Target, a DUF2750 domain-containing protein from Pseudomonadota: MSDEELLEYFMYRIVEMDEVWGLKESRQWIMRVVDGHETLPVWPYRRYADEAAVGEWENMIGVAETLDFFMHQVLHKLSAQGVLVEIMPRKAAAGCLISPQRLFNFLEGMRDSRDFVLDD

Starting nanobody, numbered sequentially along the chain: EVQLVESGGGLVQPGRSLTLSCAASGFIGIFNPVGWYRQAPGKQRELVAAIAFDKTNYIDSVRGRFTISRDNAKNSIYLQMNSLRPEDTALYYCAREKIDLIGGSETPYWGQGTQVTVSS

This is the structural model for those sequences.
Amino acid sequence: MSDEELLEYFMYRIVEMDEVWGLKESRQWIMRVVDGHETLPVWPYRRYADEAAVGEWENMIGVAETLDFFMHQVLHKLSAQGVLVEIMPRKAAAGCLISPQRLFNFLEGMRDSRDFVLDD
Amino acid sequence: EVQLVESGGGLVQPGRSLTLSCAASGFIGIFNPVGWYRQAPGKQRELVAAIAFDKTNYIDSVRGRFTISRDNAKNSIYLQMNSLRPEDTALYYCAREKIDLIGGSETPYWGQGTQVTVSS
Repeated sequence: MSDEELLEYFMYRIVEMDEVWGLKESRQWIMRVVDGHETLPVWPYRRYADEAAVGEWENMIGVAETLDFFMHQVLHKLSAQGVLVEIMPRKAAAGCLISPQRLFNFLEGMRDSRDFVLDD
Repeated sequence: EVQLVESGGGLVQPGRSLTLSCAASGFIGIFNPVGWYRQAPGKQRELVAAIAFDKTNYIDSVRGRFTISRDNAKNSIYLQMNSLRPEDTALYYCAREKIDLIGGSETPYWGQGTQVTVSS
């Protein structure tokens, strides 16, 4: 699965589920360095976060945020800190790296294109 | 790396219709802008229609006559051209923007083009 395929899958799932999963230790988001970038790893489901909780992330706790909180609080903060988002890292593979500004713009574009899935 | 191959061009009479197809060799995500461009002899290449996230955009001279669409299952982009006019005569190109997920740069990929000739 290419980085673009992985990213598209992630975006559809978090919009559908209204949940974005990360790992925390004592109320702090777990971050790491990939290719010289500080990154925040995220997953669309708790199961994926739990499966990634090995090695240095062993004993970390899966925690979810709503999509709105992720977009408007978390991504904004990451952008200000120069931290990238790492989409769906797995045991044997790093995740897709994306800037928080780019991810925000894609999610806004995706949400606007859902005008005809009415829940009003 | 994505390769784009256009097809469906030909010689048609004014007022007739053609469907152009653009087959991609690799994944084209919903967030990647894809467009149809055309270049008439002695003129600069111009955008005709673009699509990203189900939002479409057209130049004024084709609005209401041309329709861009995407079939993700076939990894293909189409341009339905109705009510063709002699001034639509051009070499038509499909193009995709490759978006740098970390940075801000974008680089288009181009196909080789398909000729549309509208003449009595």

All structures and binding outcomes here were predicted, with no affinity measurements behind them.

## Mutant 1: CDR1 and CDR3

N32S, I102G, G103P and E106S together made predicted binding much weaker than that of the starting design, which stayed the current lead. In the binder's CDR3, I102 had rested against target L84 and L97, while the G103 backbone hydrogen-bonded to target R102 and E106 formed a salt bridge with it. Binder N32 had only grazed target E4. The mutant could not be placed reliably on the target. Removing hydrophobic bulk and a complementary charge may have hurt, but no single mutation could be blamed.

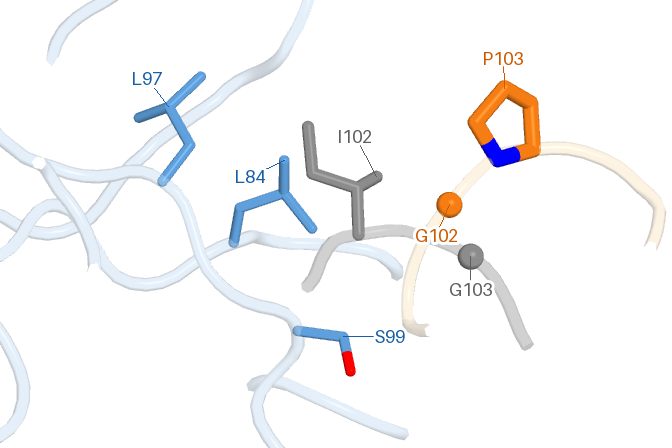
I102G and G103P overlaid on the earlier pose near target L84, L97 and S99, with old side chains gray, new ones orange and target residues blue. Only one of the repeated predictions is pictured each time, with dashes for its possible hydrogen bonds; the description keeps to bonds found in a majority of the models.

## Mutant 2: all three CDRs

With P33A, D54G, G103D and G104D, predicted binding was essentially unchanged, and the current lead was kept. Binder positions 33 and 54 made no lasting contact before or after. Position 103 lost its backbone hydrogen bond to target R102, but the new D104 supplied one, along with a salt bridge to that arginine and a hydrogen bond to target S99. The gains and losses may have offset each other.

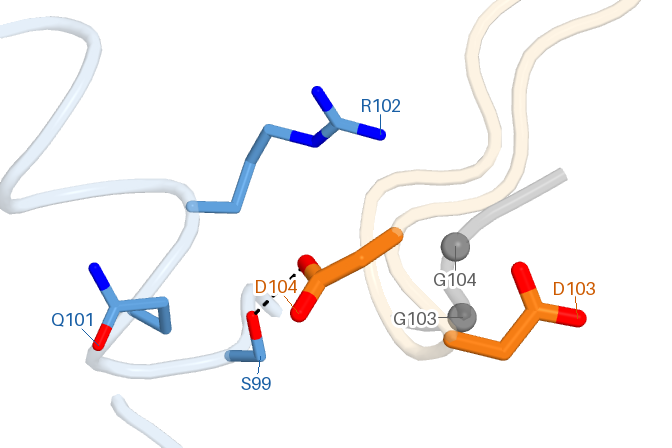
G103D and G104D beside target S99, Q101 and R102.

## Mutant 3: F53L

F53L weakened predicted binding and was dropped. In CDR2, F53 had lain against F106, G109 and M110 on a target helix; with leucine, no dependable binding mode emerged. A flat ring plausibly covered the surface left open by the glycine, and reached the neighbouring aromatic, better than a smaller branched side chain could.

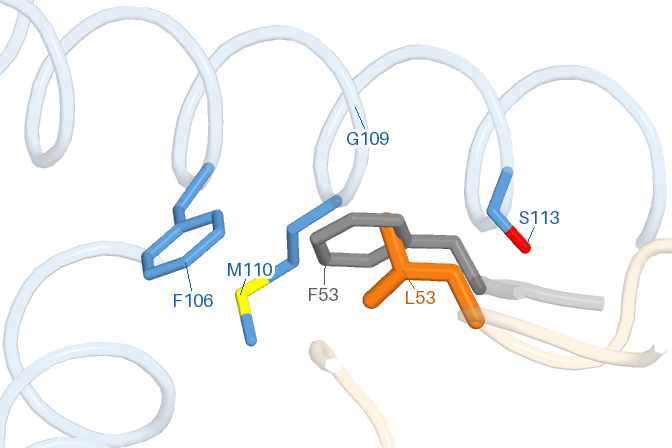
F53L with target F106, G109, M110 and S113.

## Mutant 4: aromatics and CDR3

Predicted binding was far weaker for F27Y, F53L, I102V and G104L combined, so none was adopted. Binder F27 had packed along target E4, E5 and E8, and binder I102 against target L84 and L97, while G104 hardly reached the target. The mutant's placement was too uncertain to read new contacts. F53L, already unfavorable alone, probably contributed, but the other effects could not be separated.

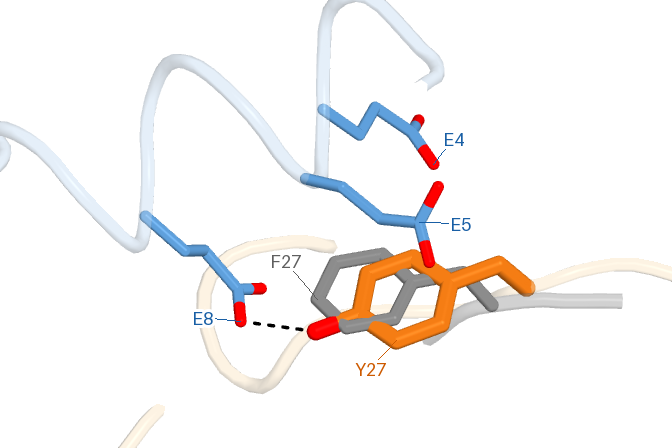
F27Y next to target E4, E5 and E8.

## Mutant 5: P108M

P108M gave stronger predicted binding and became the current lead. Neither proline nor methionine at this CDR3 position touched the target consistently. Elsewhere, binder F31 lost contact with target M11, and binder R96 lost its salt bridge to target E4. The contacts did not explain the gain.

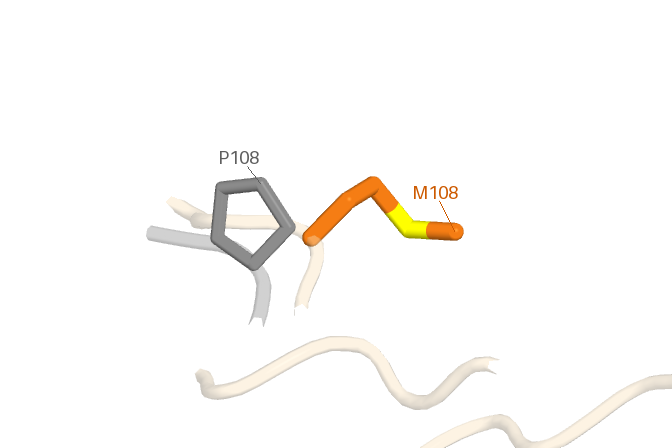
P108M, with no target residue near enough to draw.

## Mutant 6: I102V

I102V left predicted binding about level and was not carried forward. Valine sat against target L84 and L97 as isoleucine had, suggesting that this hydrophobic patch did not need the extra carbon. A hydrogen bond also appeared between binder K55 and the backbone of target G109, without evident benefit.

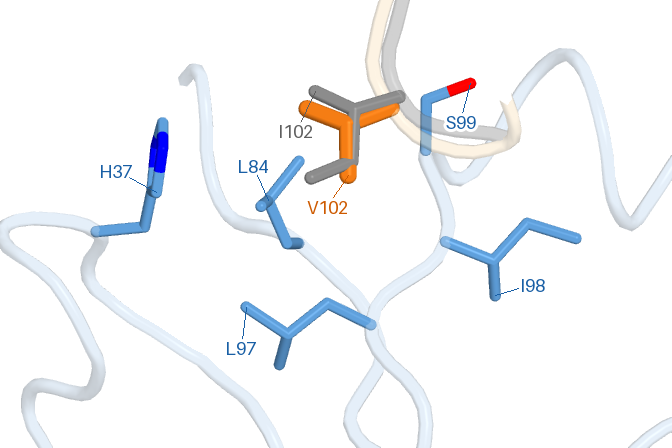
I102V among target H37, L84, L97, I98 and S99.

## Mutant 7: N32S

Predicted binding grew stronger with N32S, which joined P108M in the current lead. Like asparagine, serine at this CDR1 position only brushed target E4. However, the binder's G29 backbone now hydrogen-bonded to that glutamate, and binder R96 regained its salt bridge to it. The smaller side chain may have let these residues settle around the acidic group.

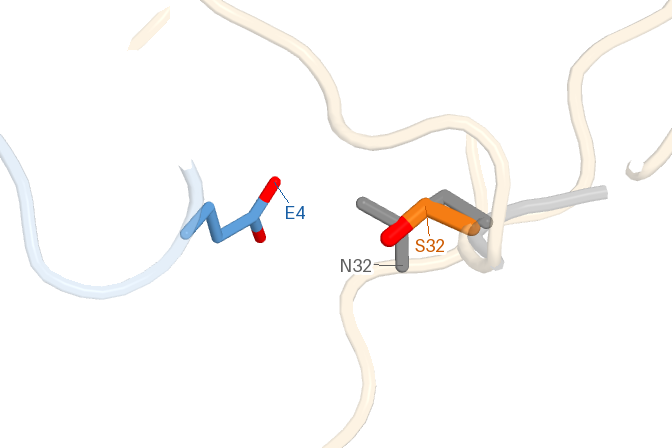
N32S near target E4.

## Mutant 8: positions 31, 53, 54 and 97

F31I, F53L, D54S and E97R produced much weaker predicted binding, and the set was discarded. Binder I31 kept target L7, E8 and F106, adding contact with M11 and a backbone hydrogen bond to E8, but no longer reached E4. The bond from binder G29 to target E4 also disappeared, and binder L53 held target G109 and M110 but lost F106. Binder positions 54 and 97 gave up only marginal contacts. Loss of the aromatic rings seemed the likeliest cause, though this mutant did not isolate it.

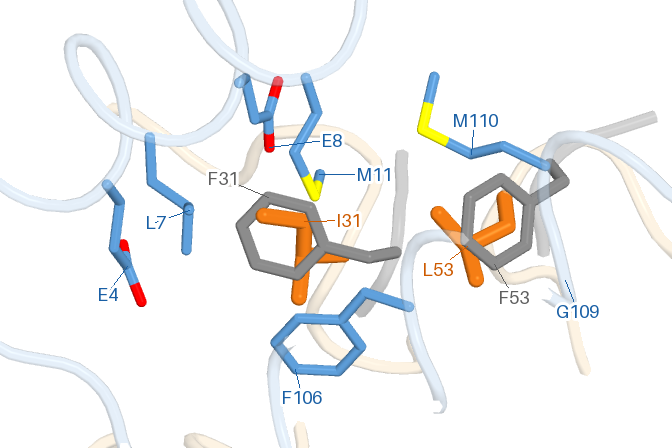
F31I and F53L with target E4, L7, E8, M11, F106, G109 and M110.

## Mutant 9: I102V with S32

Repeated in the S32 background, I102V again made no appreciable difference to predicted binding, and the current lead kept isoleucine. Either side chain covered target L84 and L97, consistent with a site that accepted both β-branched hydrophobic residues.

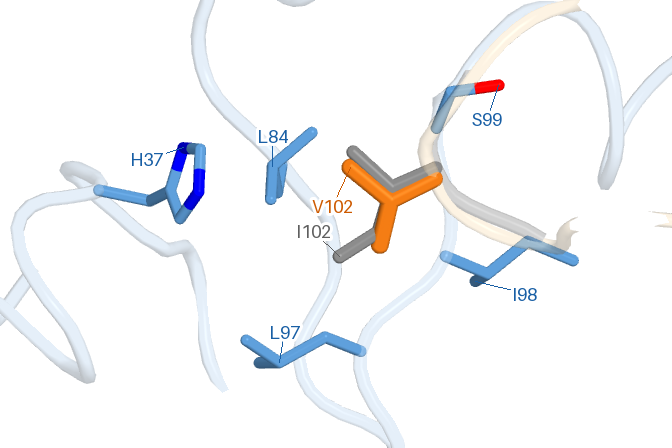
I102V alongside target H37, L84, L97, I98 and S99.

## Mutant 10: four CDR3 mutations

I99P, I102V, G103T and G104L strengthened predicted binding, and all four entered the current lead. Binder P99 preserved the packing against target R102 and F106, V102 stayed on target L84 and L97, and T103 retained the backbone hydrogen bond to target R102. The clearest change was at binder position 104, where glycine had scarcely met target R102 and leucine lay against both Q101 and R102. That added surface may have helped, as might a loop stiffened by gaining proline and losing glycines, but neither was tested alone.

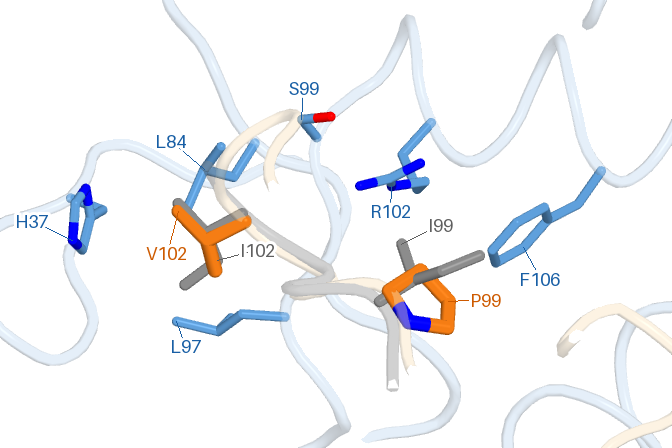
I102V and I99P with target H37, L84, L97, S99, R102 and F106.

## Mutant 11: positions 31, 96, 97 and 104

The combination of F31L, R96K, E97R and L104G was predicted to bind far more weakly and was rejected. Like isoleucine earlier, binder L31 gained target M11 but lost E4, and binder G29 again lost its hydrogen bond. Binder G104 surrendered the leucine's packing, while I30 stopped packing against target E8 and P99 against target R102. Binder K96 kept the salt bridge. New contacts, including binder R97 with target L118 and binder S32 with target E4, did not compensate. Poorer packing in both loops was a plausible cause.

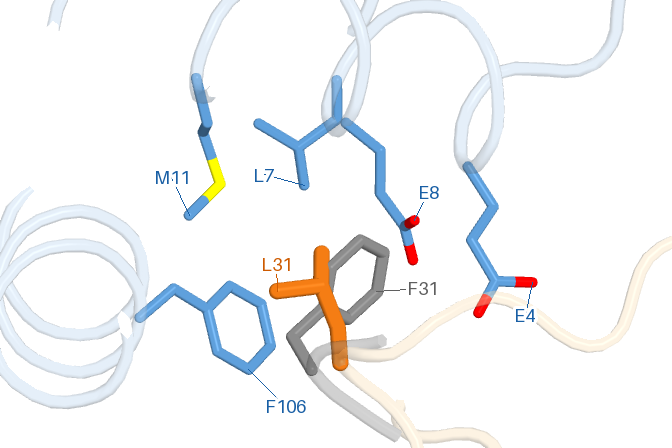
F31L among target E4, L7, E8, M11 and F106.

## Mutant 12: F27M

F27M alone made predicted binding much weaker, so the current lead retained phenylalanine. Methionine still touched target E4 and E5 but missed E8. Binder F31 also lost target E8 while picking up M11, and binder P33 came away from target F116. The rigid ring may have braced CDR1 against the target's N-terminal helix in a way a flexible chain could not.

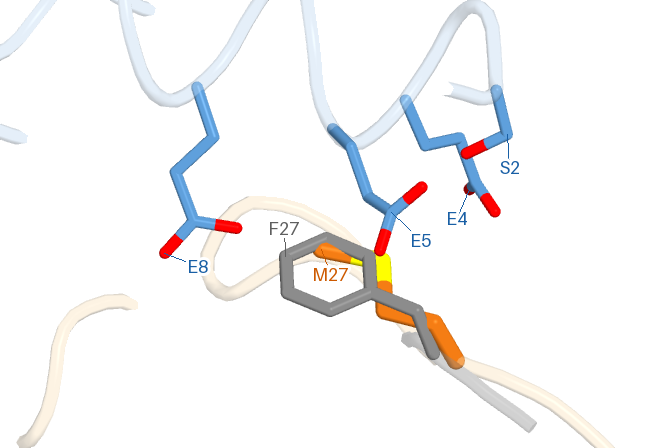
F27M beside target S2, E4, E5 and E8.

## Mutant 13: S105T

Predicted binding held steady with S105T, which was not kept. Both binder residues hydrogen-bonded to target R102 through the backbone, which probably explained why an added methyl group mattered little.

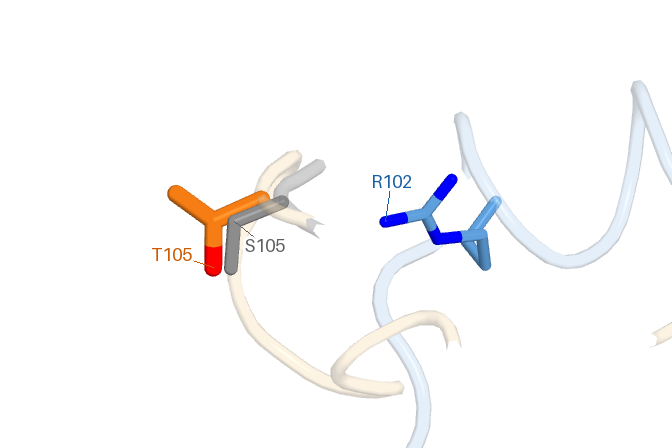
S105T near target R102.

## Mutant 14: K55Y

K55Y was roughly neutral for predicted binding, and the current lead stood. In CDR2, lysine had leaned on target S113, whereas tyrosine only skimmed G109, D112, S113 and F116. Binder P33 and A52 both lost their packing against target F116, suggesting some tolerance in this part of the interface.

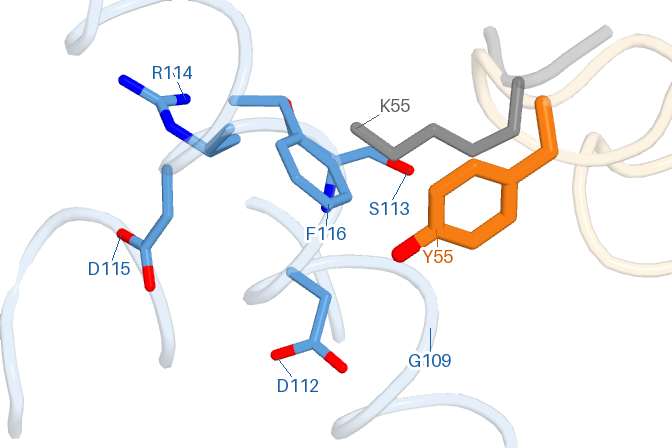
K55Y with target G109 and D112 through F116.

## Mutant 15: S32K

With S32K, predicted binding became far weaker, and serine was retained. Serine had made only glancing contact with target E4, and the mutant yielded no trustworthy pose. Although lysine could in principle pair with glutamate, the order of serine, then asparagine, then lysine suggested that small size mattered more here than charge.

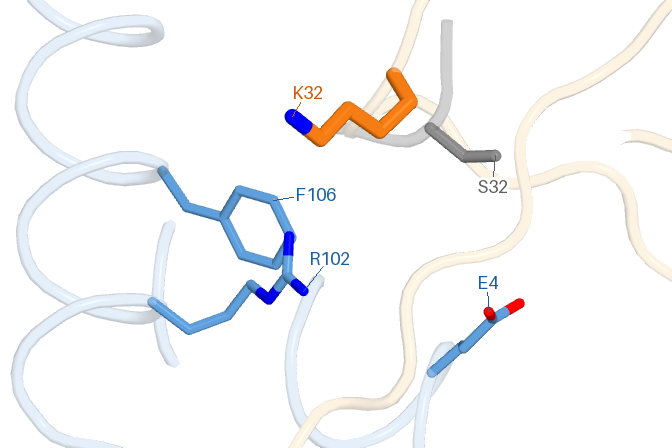
S32K with target E4, R102 and F106.

## Mutant 16: L101Y

L101Y about matched the current lead in predicted binding and was not adopted. Tyrosine preserved leucine's contacts with target L7, I98 and F106 and its main-chain hydrogen bond with target S99. It also reached target C96, and binder F31 regained target M11. The site apparently had room for a larger residue without rewarding it.

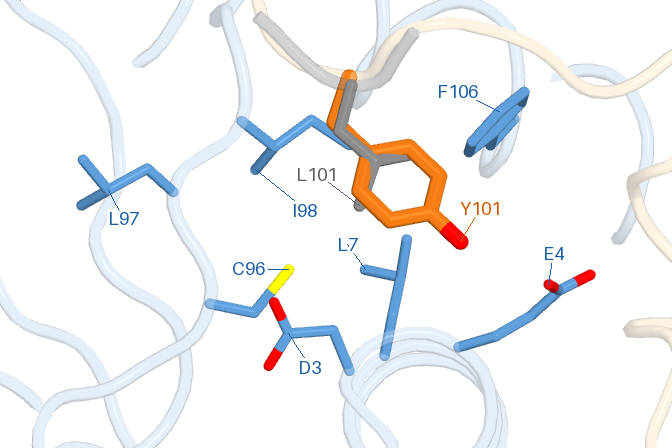
L101Y among target L7, C96, L97, I98 and F106.

## Mutant 17: positions 31, 100, 102 and 104

F31M, D100E, V102S and L104E sharply weakened predicted binding, leaving the current lead in place. No reliable complex was obtained. Binder F31 had bridged target E4, L7, E8 and F106, and binder D100 had bonded to target R102 through its backbone. Binder V102 had covered target L84 and L97, and L104 target Q101 and R102. Removing the ring while making hydrophobic positions polar probably undermined packing, though each mutation's share was unknown.

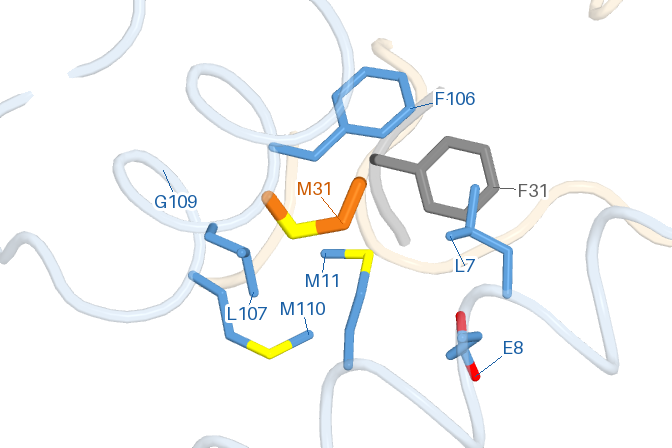
F31M overlaid on the earlier pose, near target L7, E8, M11, F106 and M110.

## The final lead and what the predictions favored

Mutant 10 was the best design overall, with much stronger predicted binding than the start and a confidently modelled interface. It carried N32S, I99P, I102V, G103T, G104L and P108M.

Final sequence: EVQLVESGGGLVQPGRSLTLSCAASGFIGIFSPVGWYRQAPGKQRELVAAIAFDKTNYIDSVRGRFTISRDNAKNSIYLQMNSLRPEDTALYYCAREKPDLVTLSETMYWGQGTQVTVSS

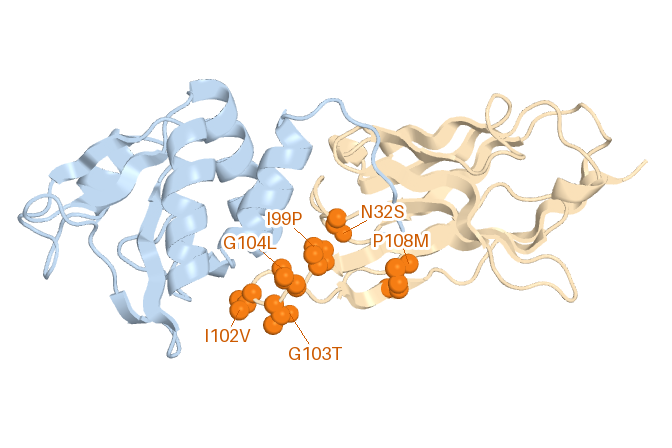
The final complex, with the target pale blue, the binder pale orange and side chains that differ from the start as orange spheres.

The predictions favored phenylalanine at binder positions 27, 31 and 53, covering the target helices around E4, L7, E8, F106 and M110. They preferred a small residue at binder position 32, with the G29 backbone and a positive charge at 96 engaging target E4. Methionine was favored over proline at binder position 108, for no visible reason.

In CDR3, the favored pattern was leucine or tyrosine at 101, isoleucine or valine at 102, and P99, T103 and L104 as a group. This loop surrounded target R102 with backbone hydrogen bonds and a salt bridge from binder E106. Binder P33, Y37, L47, A50 and A52 offered a largely nonpolar surface to target F116 and L118, though its importance was little tested.

The changes to avoid for predicted binding were methionine at binder position 27, lysine at 32 and leucine at 53. On the less direct evidence of combined mutations, the predictions also disfavored removing the ring at 31 or the hydrophobic side chain at 102.